# Tuning a minibinder against a peroxiredoxin-like protein

The target is an alkyl hydroperoxide reductase subunit C/thiol specific antioxidant domain-containing protein from Cyclobacteriaceae. Its site is a small hydrophobic patch on a helical surface, bordered by loops that carry several positive charges.

Target sequence: MKKLATASLLFLCVILTCAAQNLNELSATDAVTGSPKSLGSMVNGKGIVLVFHSLNCPFTKMYEGRLKAMKSTFQNQGFAFALVNPEVGNAEADQLPLRTFIDQTGLKMAYLIDAGQAWTKAFNITKIPEVIVLVKGENGLEIQYRGAIDNNPQAESAVSEKYLERALNQILRGETTTPGQVRAVGCNVRTY

Starting binder, 63 residues: DEEYDEIEIKIMEELYKEQKAKGMKKKDIIKFFEGFLGEPLDENVSEENLLEYLKEQYKKSKQ

On the target, Pro58, Phe59 and Met62 form the patch, while the loops supply Lys127, Pro153, Gln154 and the stretch from Val182 to Arg190. The binder meets them mainly with its first two helices. All structures and binding effects described here come from a predictive model, not from experiments. Each mutant is built on the best design so far, the current lead, and compared with it.

## The hydrophobic patch and its rim

What does Leu37Phe, in the binder's second helix, do?

Result: It is predicted to impair binding. Binder Leu37 makes a backbone hydrogen bond to target Asn188, whereas phenylalanine only grazes that residue. The larger ring may shift the backbone out of position.

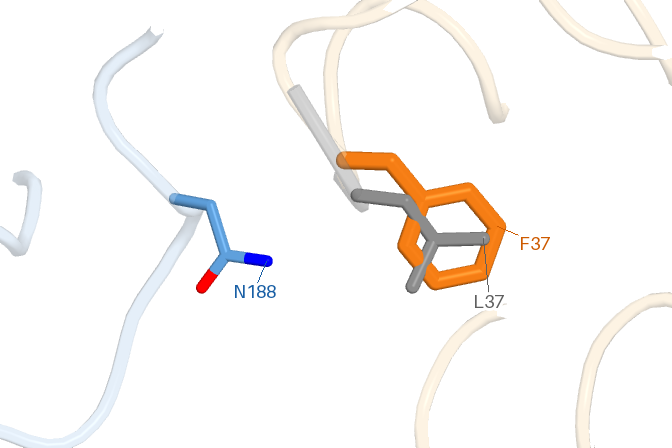
Leu37Phe beside target Asn188, with the old side chain gray, the new one orange and the target residue blue. The close-ups each come from a single predicted structure, whose polar contacts are dashed; only those that persist from model to model count as bonds in the text.

How does the first helix take Asp5Glu + Ile11Ala + Leu15Tyr?

Result: Computed binding goes down sharply, and the model cannot place the binder reliably. Binder Ile11 rested on target Phe59 and Gln154, and Leu15 on target Pro58 and Met62, while Asp5 hardly reached target Arg183. Shrinking one hydrophobic side chain while enlarging its neighbour plausibly spoils the fit, though no swap is isolated.

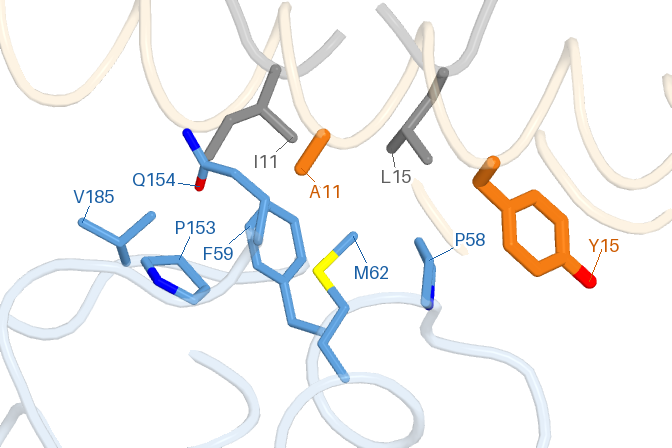
Ile11Ala and Leu15Tyr with target Pro58, Phe59, Met62 and Gln154.

And Leu15Val + Phe32His + Phe36His, spanning both helices?

Result: This mutant is far less likely to bind, by the model, and has no dependable pose. All three original side chains lay on the target's hydrophobic patch. A shorter valine and two more polar histidines probably cover it poorly.

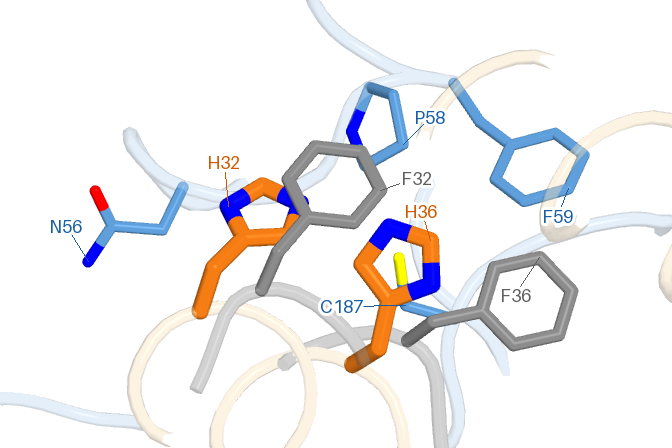
Phe36His and Phe32His near target Asn56, Pro58, Phe59 and Cys187.

What about Phe36Leu alone?

Result: It is predicted to bind more weakly. Leucine keeps the hydrogen bond between binder and target backbones at target Asn188 but loses the packing against target Phe59, and several first-helix contacts shift. Hydrophobicity alone seems insufficient here; the ring's reach or shape may matter.

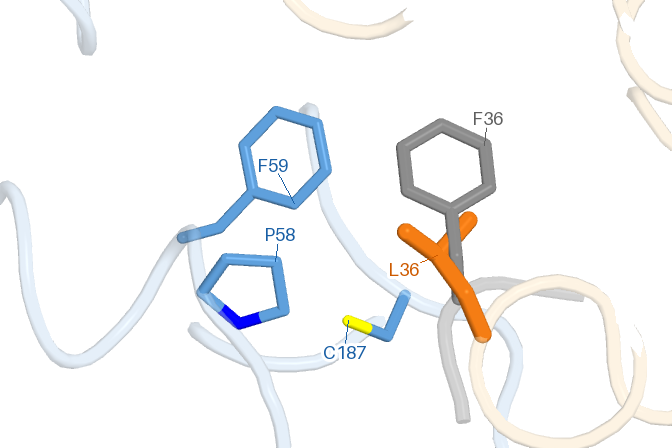
Phe36Leu with target Pro58, Phe59 and Cys187.

## Around target Val185 and Pro58

What follows from Ile7Glu + Glu8Ile + Ser61Leu, in the first and third helices?

Result: The mutant comes out far behind in the prediction, with its placement uncertain. Binder Ile7 and Glu8 both lay against target Val185, and Glu8 also formed a salt bridge with target Lys127 and a hydrogen bond to the backbone of target Gly186. Binder Ser61 only brushed target Asn188. Exchanging the charged and nonpolar positions likely mismatches them with their partners.

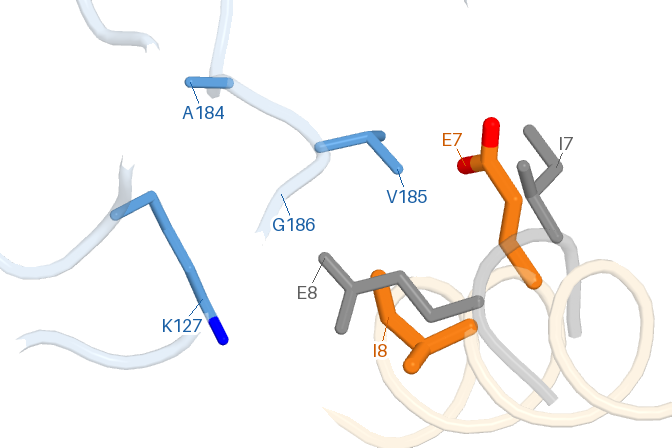
Glu8Ile and Ile7Glu near target Lys127, Val185 and Gly186.

How does Glu8Ile fare by itself?

Result: Computed binding goes down, though less steeply. Isoleucine still packs against target Val185 but can make neither the salt bridge nor the hydrogen bond. A new hydrogen bond from binder Tyr4 to the backbone of target Ala184 apparently does not compensate.

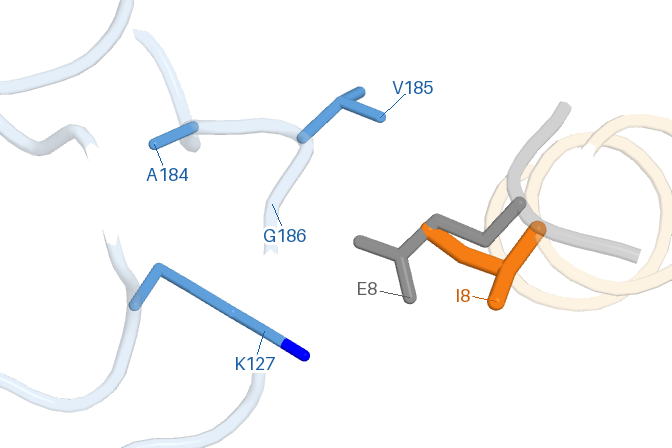
Glu8Ile with target Lys127, Ala184, Val185 and Gly186.

What happens with Ile29Met + Phe32Thr in the second helix?

Result: The pair is predicted to improve binding and becomes the current lead. Binder position 29 has no lasting target contact before or after. Threonine keeps phenylalanine's contact with target Pro58, and binder Ile11 gains one with target Pro153. A smaller residue may let the helices settle differently, but neither swap can take the credit alone.

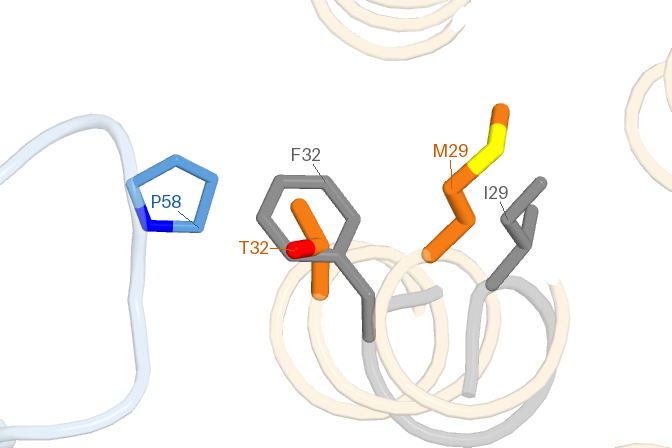
Phe32Thr and Ile29Met with target Pro58.

## The first helix and the backbone contacts at target Asn188

Where does Asp1Ser + Glu8Leu + Ile11Gln leave the binder?

Result: It is predicted to bind much more weakly, and no trustworthy pose emerges. In the current lead, Asp1 makes a backbone hydrogen bond to target Arg183, Glu8 pairs with target Lys127, and Ile11 sits against target Phe59, Pro153 and Gln154. Losing two acids while making a packing residue polar could hurt on both fronts.

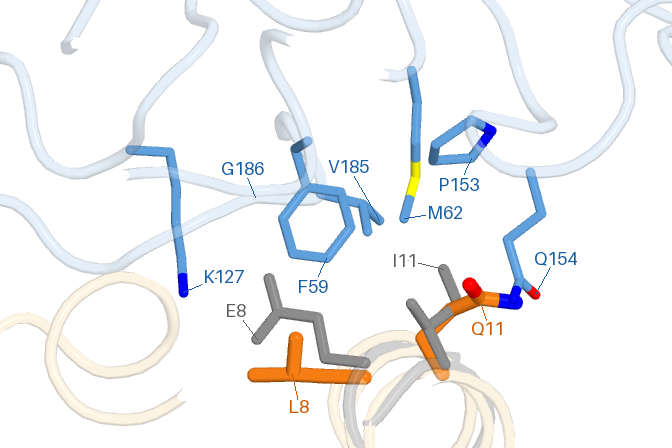
Ile11Gln and Glu8Leu, overlaid on the earlier design's pose, with target Phe59, Lys127, Gln154 and Val185.

What is the effect of Glu14Met + Phe36Gly?

Result: Computed binding falls steeply, leaving the pose unresolved. Methionine cannot reproduce the hydrogen bond from binder Glu14 to target Gln154. Glycine removes the ring that met target Phe59 and may also loosen the second helix.

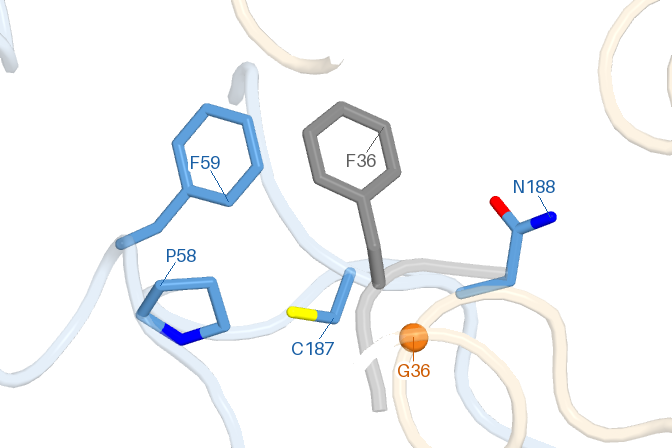
Phe36Gly near target Pro58, Phe59, Cys187 and Asn188.

How about Asp1Pro + Glu8Gln + Leu37Val?

Result: The model finds binding much less likely and offers no reliable arrangement. Glutamine resembles binder Glu8 in shape but lacks the charge for target Lys127. The other swaps alter residues whose backbones bonded to target Arg183 and Asn188, so the cause cannot be assigned.

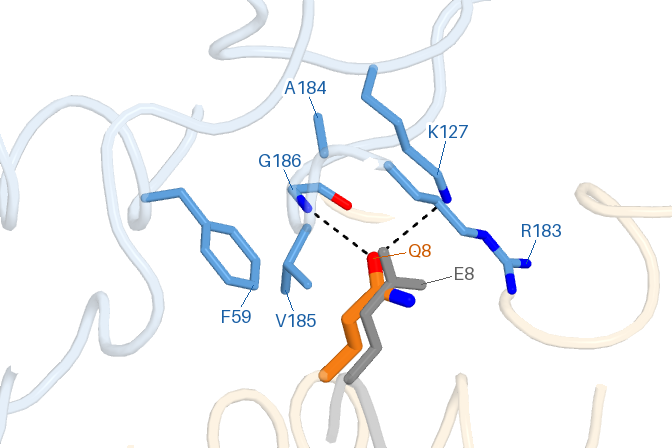
Glu8Gln with target Lys127, Arg183, Val185 and Gly186.

What comes of Ile11Phe + Glu14Asp + Leu37Asn?

Result: These swaps are predicted to impair binding severely, and the binder finds no convincing position. Phenylalanine may crowd the space binder Ile11 filled among target Phe59, Pro153 and Gln154. The other two change the binder's hydrogen-bond partners for target Gln154 and Asn188, with unknown separate effects.

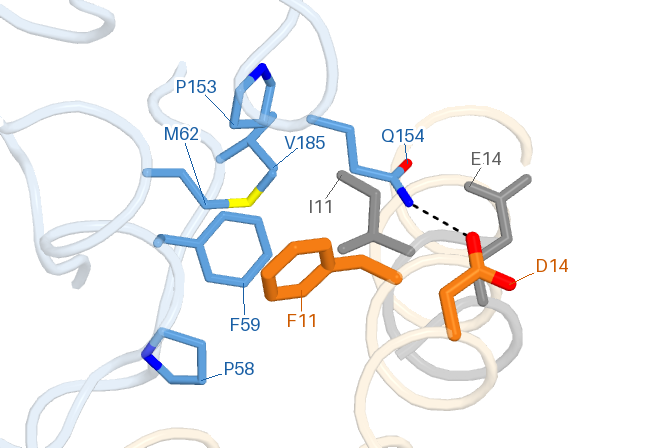
Ile11Phe and Glu14Asp near target Phe59, Met62, Pro153 and Gln154.

## Along the target's Arg183 and Pro153 loops

What does Tyr4Lys, early in the first helix, do?

Result: It comes out ahead in the prediction and joins the current lead. Like tyrosine, lysine lies against target Arg183 and Val185, presumably through its long hydrocarbon stem. Binder Glu8 gains a salt bridge with target Arg183, Ile7 reaches target Pro153 and Ile11 reaches target Met62, while binder Thr32 leaves target Pro58. A positive charge beside arginine is no obvious match, so the benefit may lie in this rearrangement.

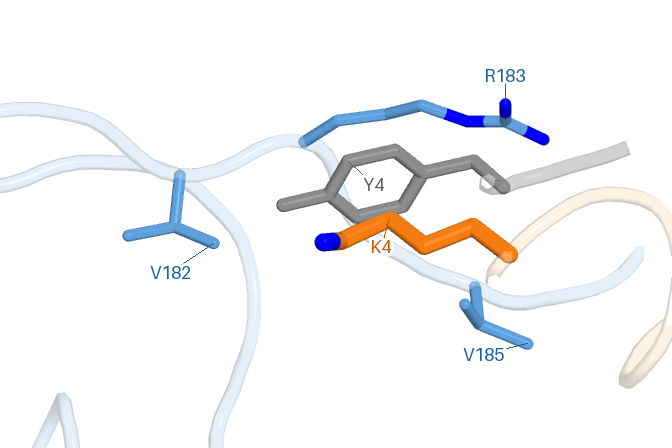
Tyr4Lys with target Val182, Arg183 and Val185.

How does Asp5Tyr + Ile7Trp + Gly35Gln compare?

Result: It is predicted to bind far more weakly, despite new contacts. Tryptophan spreads onto target Asn152 and Gln154, and glutamine, in the second helix, hydrogen-bonds to target Ser54 and Glu87. However, target Arg183 loses its salt bridge with binder Asp5 and its hydrogen bond with binder Asp1, and binder Lys4 leaves target Val185. The hold on this loop may matter more than the added surface.

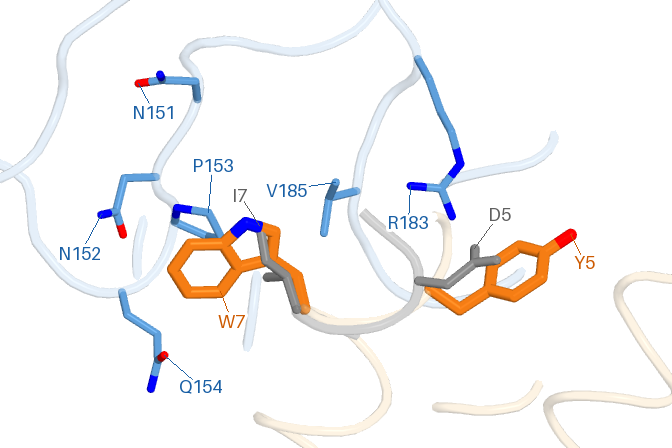
Ile7Trp and Asp5Tyr near target Asn152, Pro153, Gln154, Arg183 and Val185.

And Ile7Met + Glu14Asp + Ser61Thr?

Result: Computed binding goes up, and all three swaps enter the current lead. Methionine stays on target Val185 but leaves Pro153, aspartate preserves the hydrogen bond to target Gln154, and threonine forms one to target Asn188, which serine scarcely reached. Binder Thr32 returns to target Pro58 as binder Phe36 leaves target Pro58 and Cys187. The new hydrogen bond may help, but it is not tested alone.

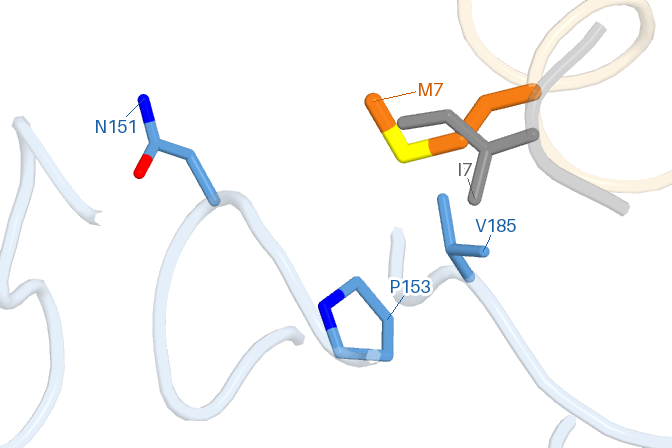
Ile7Met with target Asn151, Pro153 and Val185.

## The edge and centre of the interface

What does Pro40Lys, in the loop after the second helix, change?

Result: Predicted binding is about the same, so the current lead stays. Proline only skims target Arg190, and lysine makes no persistent contact, as suits a peripheral position.

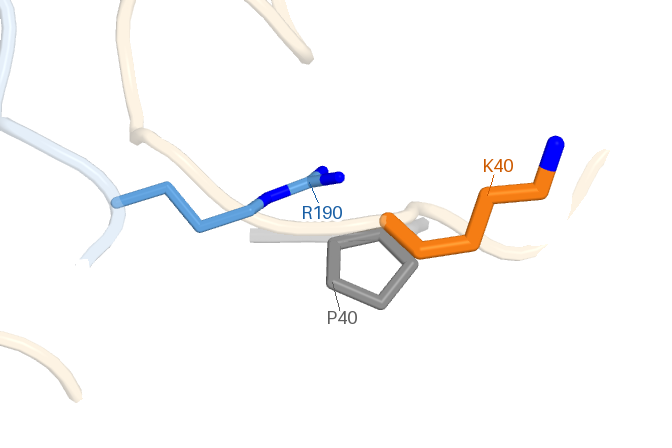
Pro40Lys near target Arg190.

How does Lys4Val + Ile11Phe turn out?

Result: It comes out far behind in the prediction. Valine keeps target Arg183 but loses Val185, and phenylalanine trades target Pro153 for Pro58. Binder Asp14 loses its bond to target Gln154, and binder Thr32 its contact with target Pro58. The ring may wedge its neighbours away, although valine could share the blame.

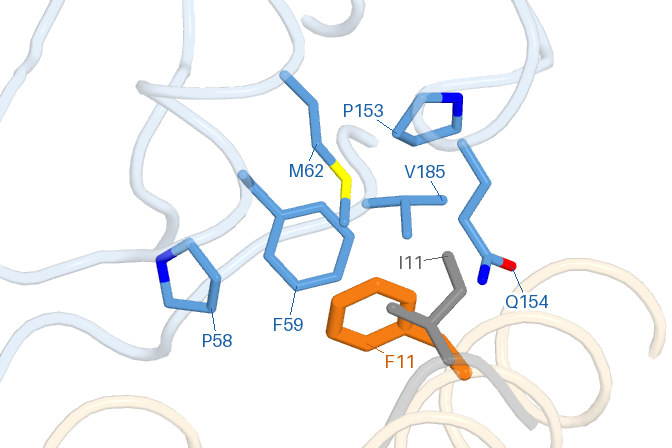
Ile11Phe with target Pro58, Phe59, Met62, Pro153 and Gln154.

What about Lys4His + Ile11Ser at the same positions?

Result: Computed binding drops heavily, and the model settles on no clear pose. Small, polar serine probably cannot fill the space binder Ile11 occupied among target Phe59, Met62, Pro153 and Gln154. Histidine may also disturb the packing against target Arg183 and Val185.

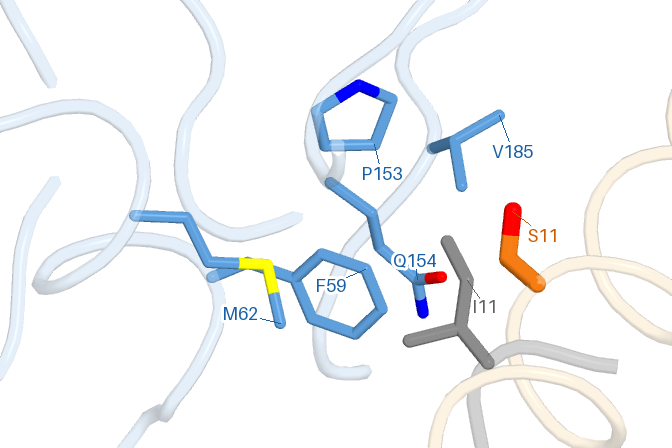
Ile11Ser with target Phe59, Met62, Pro153 and Gln154.

## The whole interface

The best design carries Tyr4Lys + Ile7Met + Glu14Asp + Ile29Met + Phe32Thr + Ser61Thr. It comes out far ahead of the start in the prediction, with a confidently modelled interface.

Final sequence: DEEKDEMEIKIMEDLYKEQKAKGMKKKDMIKTFEGFLGEPLDENVSEENLLEYLKEQYKKTKQ

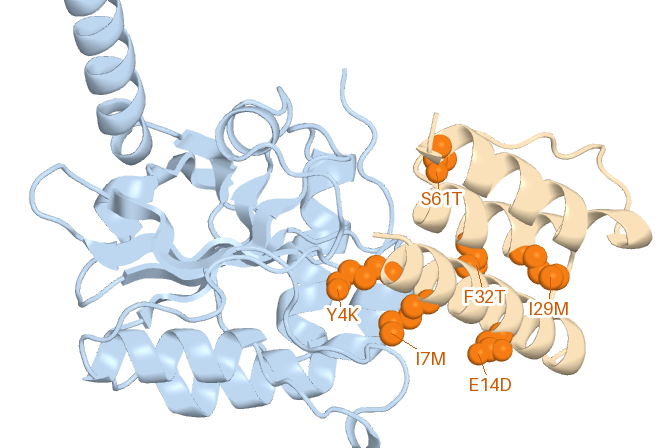
The final complex, with the target pale blue, the binder pale orange and side chains that differ from the start as orange spheres.

What does this target want from a binder? At the centre, the predictions favor a hydrophobic set: binder Ile11 and Leu15 on the patch, and the ring of binder Phe36 against target Phe59. Every mutant that makes position 11 smaller, polar or aromatic does far worse, though always alongside other swaps. Binder position 32 can cover target Pro58 with just a threonine.

Along the loops, they favor binder Glu8 and Asp5 facing the target's positive charges, with the long, flexible Lys4 and Met7 against target Val185. Hydrogen bonds complete the rim, from binder Asp14 to target Gln154, and from binder Thr61 and the backbone at positions 36 and 37 to target Asn188.

The single swaps argue against trading binder Glu8 for a nonpolar residue, removing the ring at position 36 or adding one at 37. The predictions also discourage gaining new surface at the cost of the contacts with target Arg183 and Val185.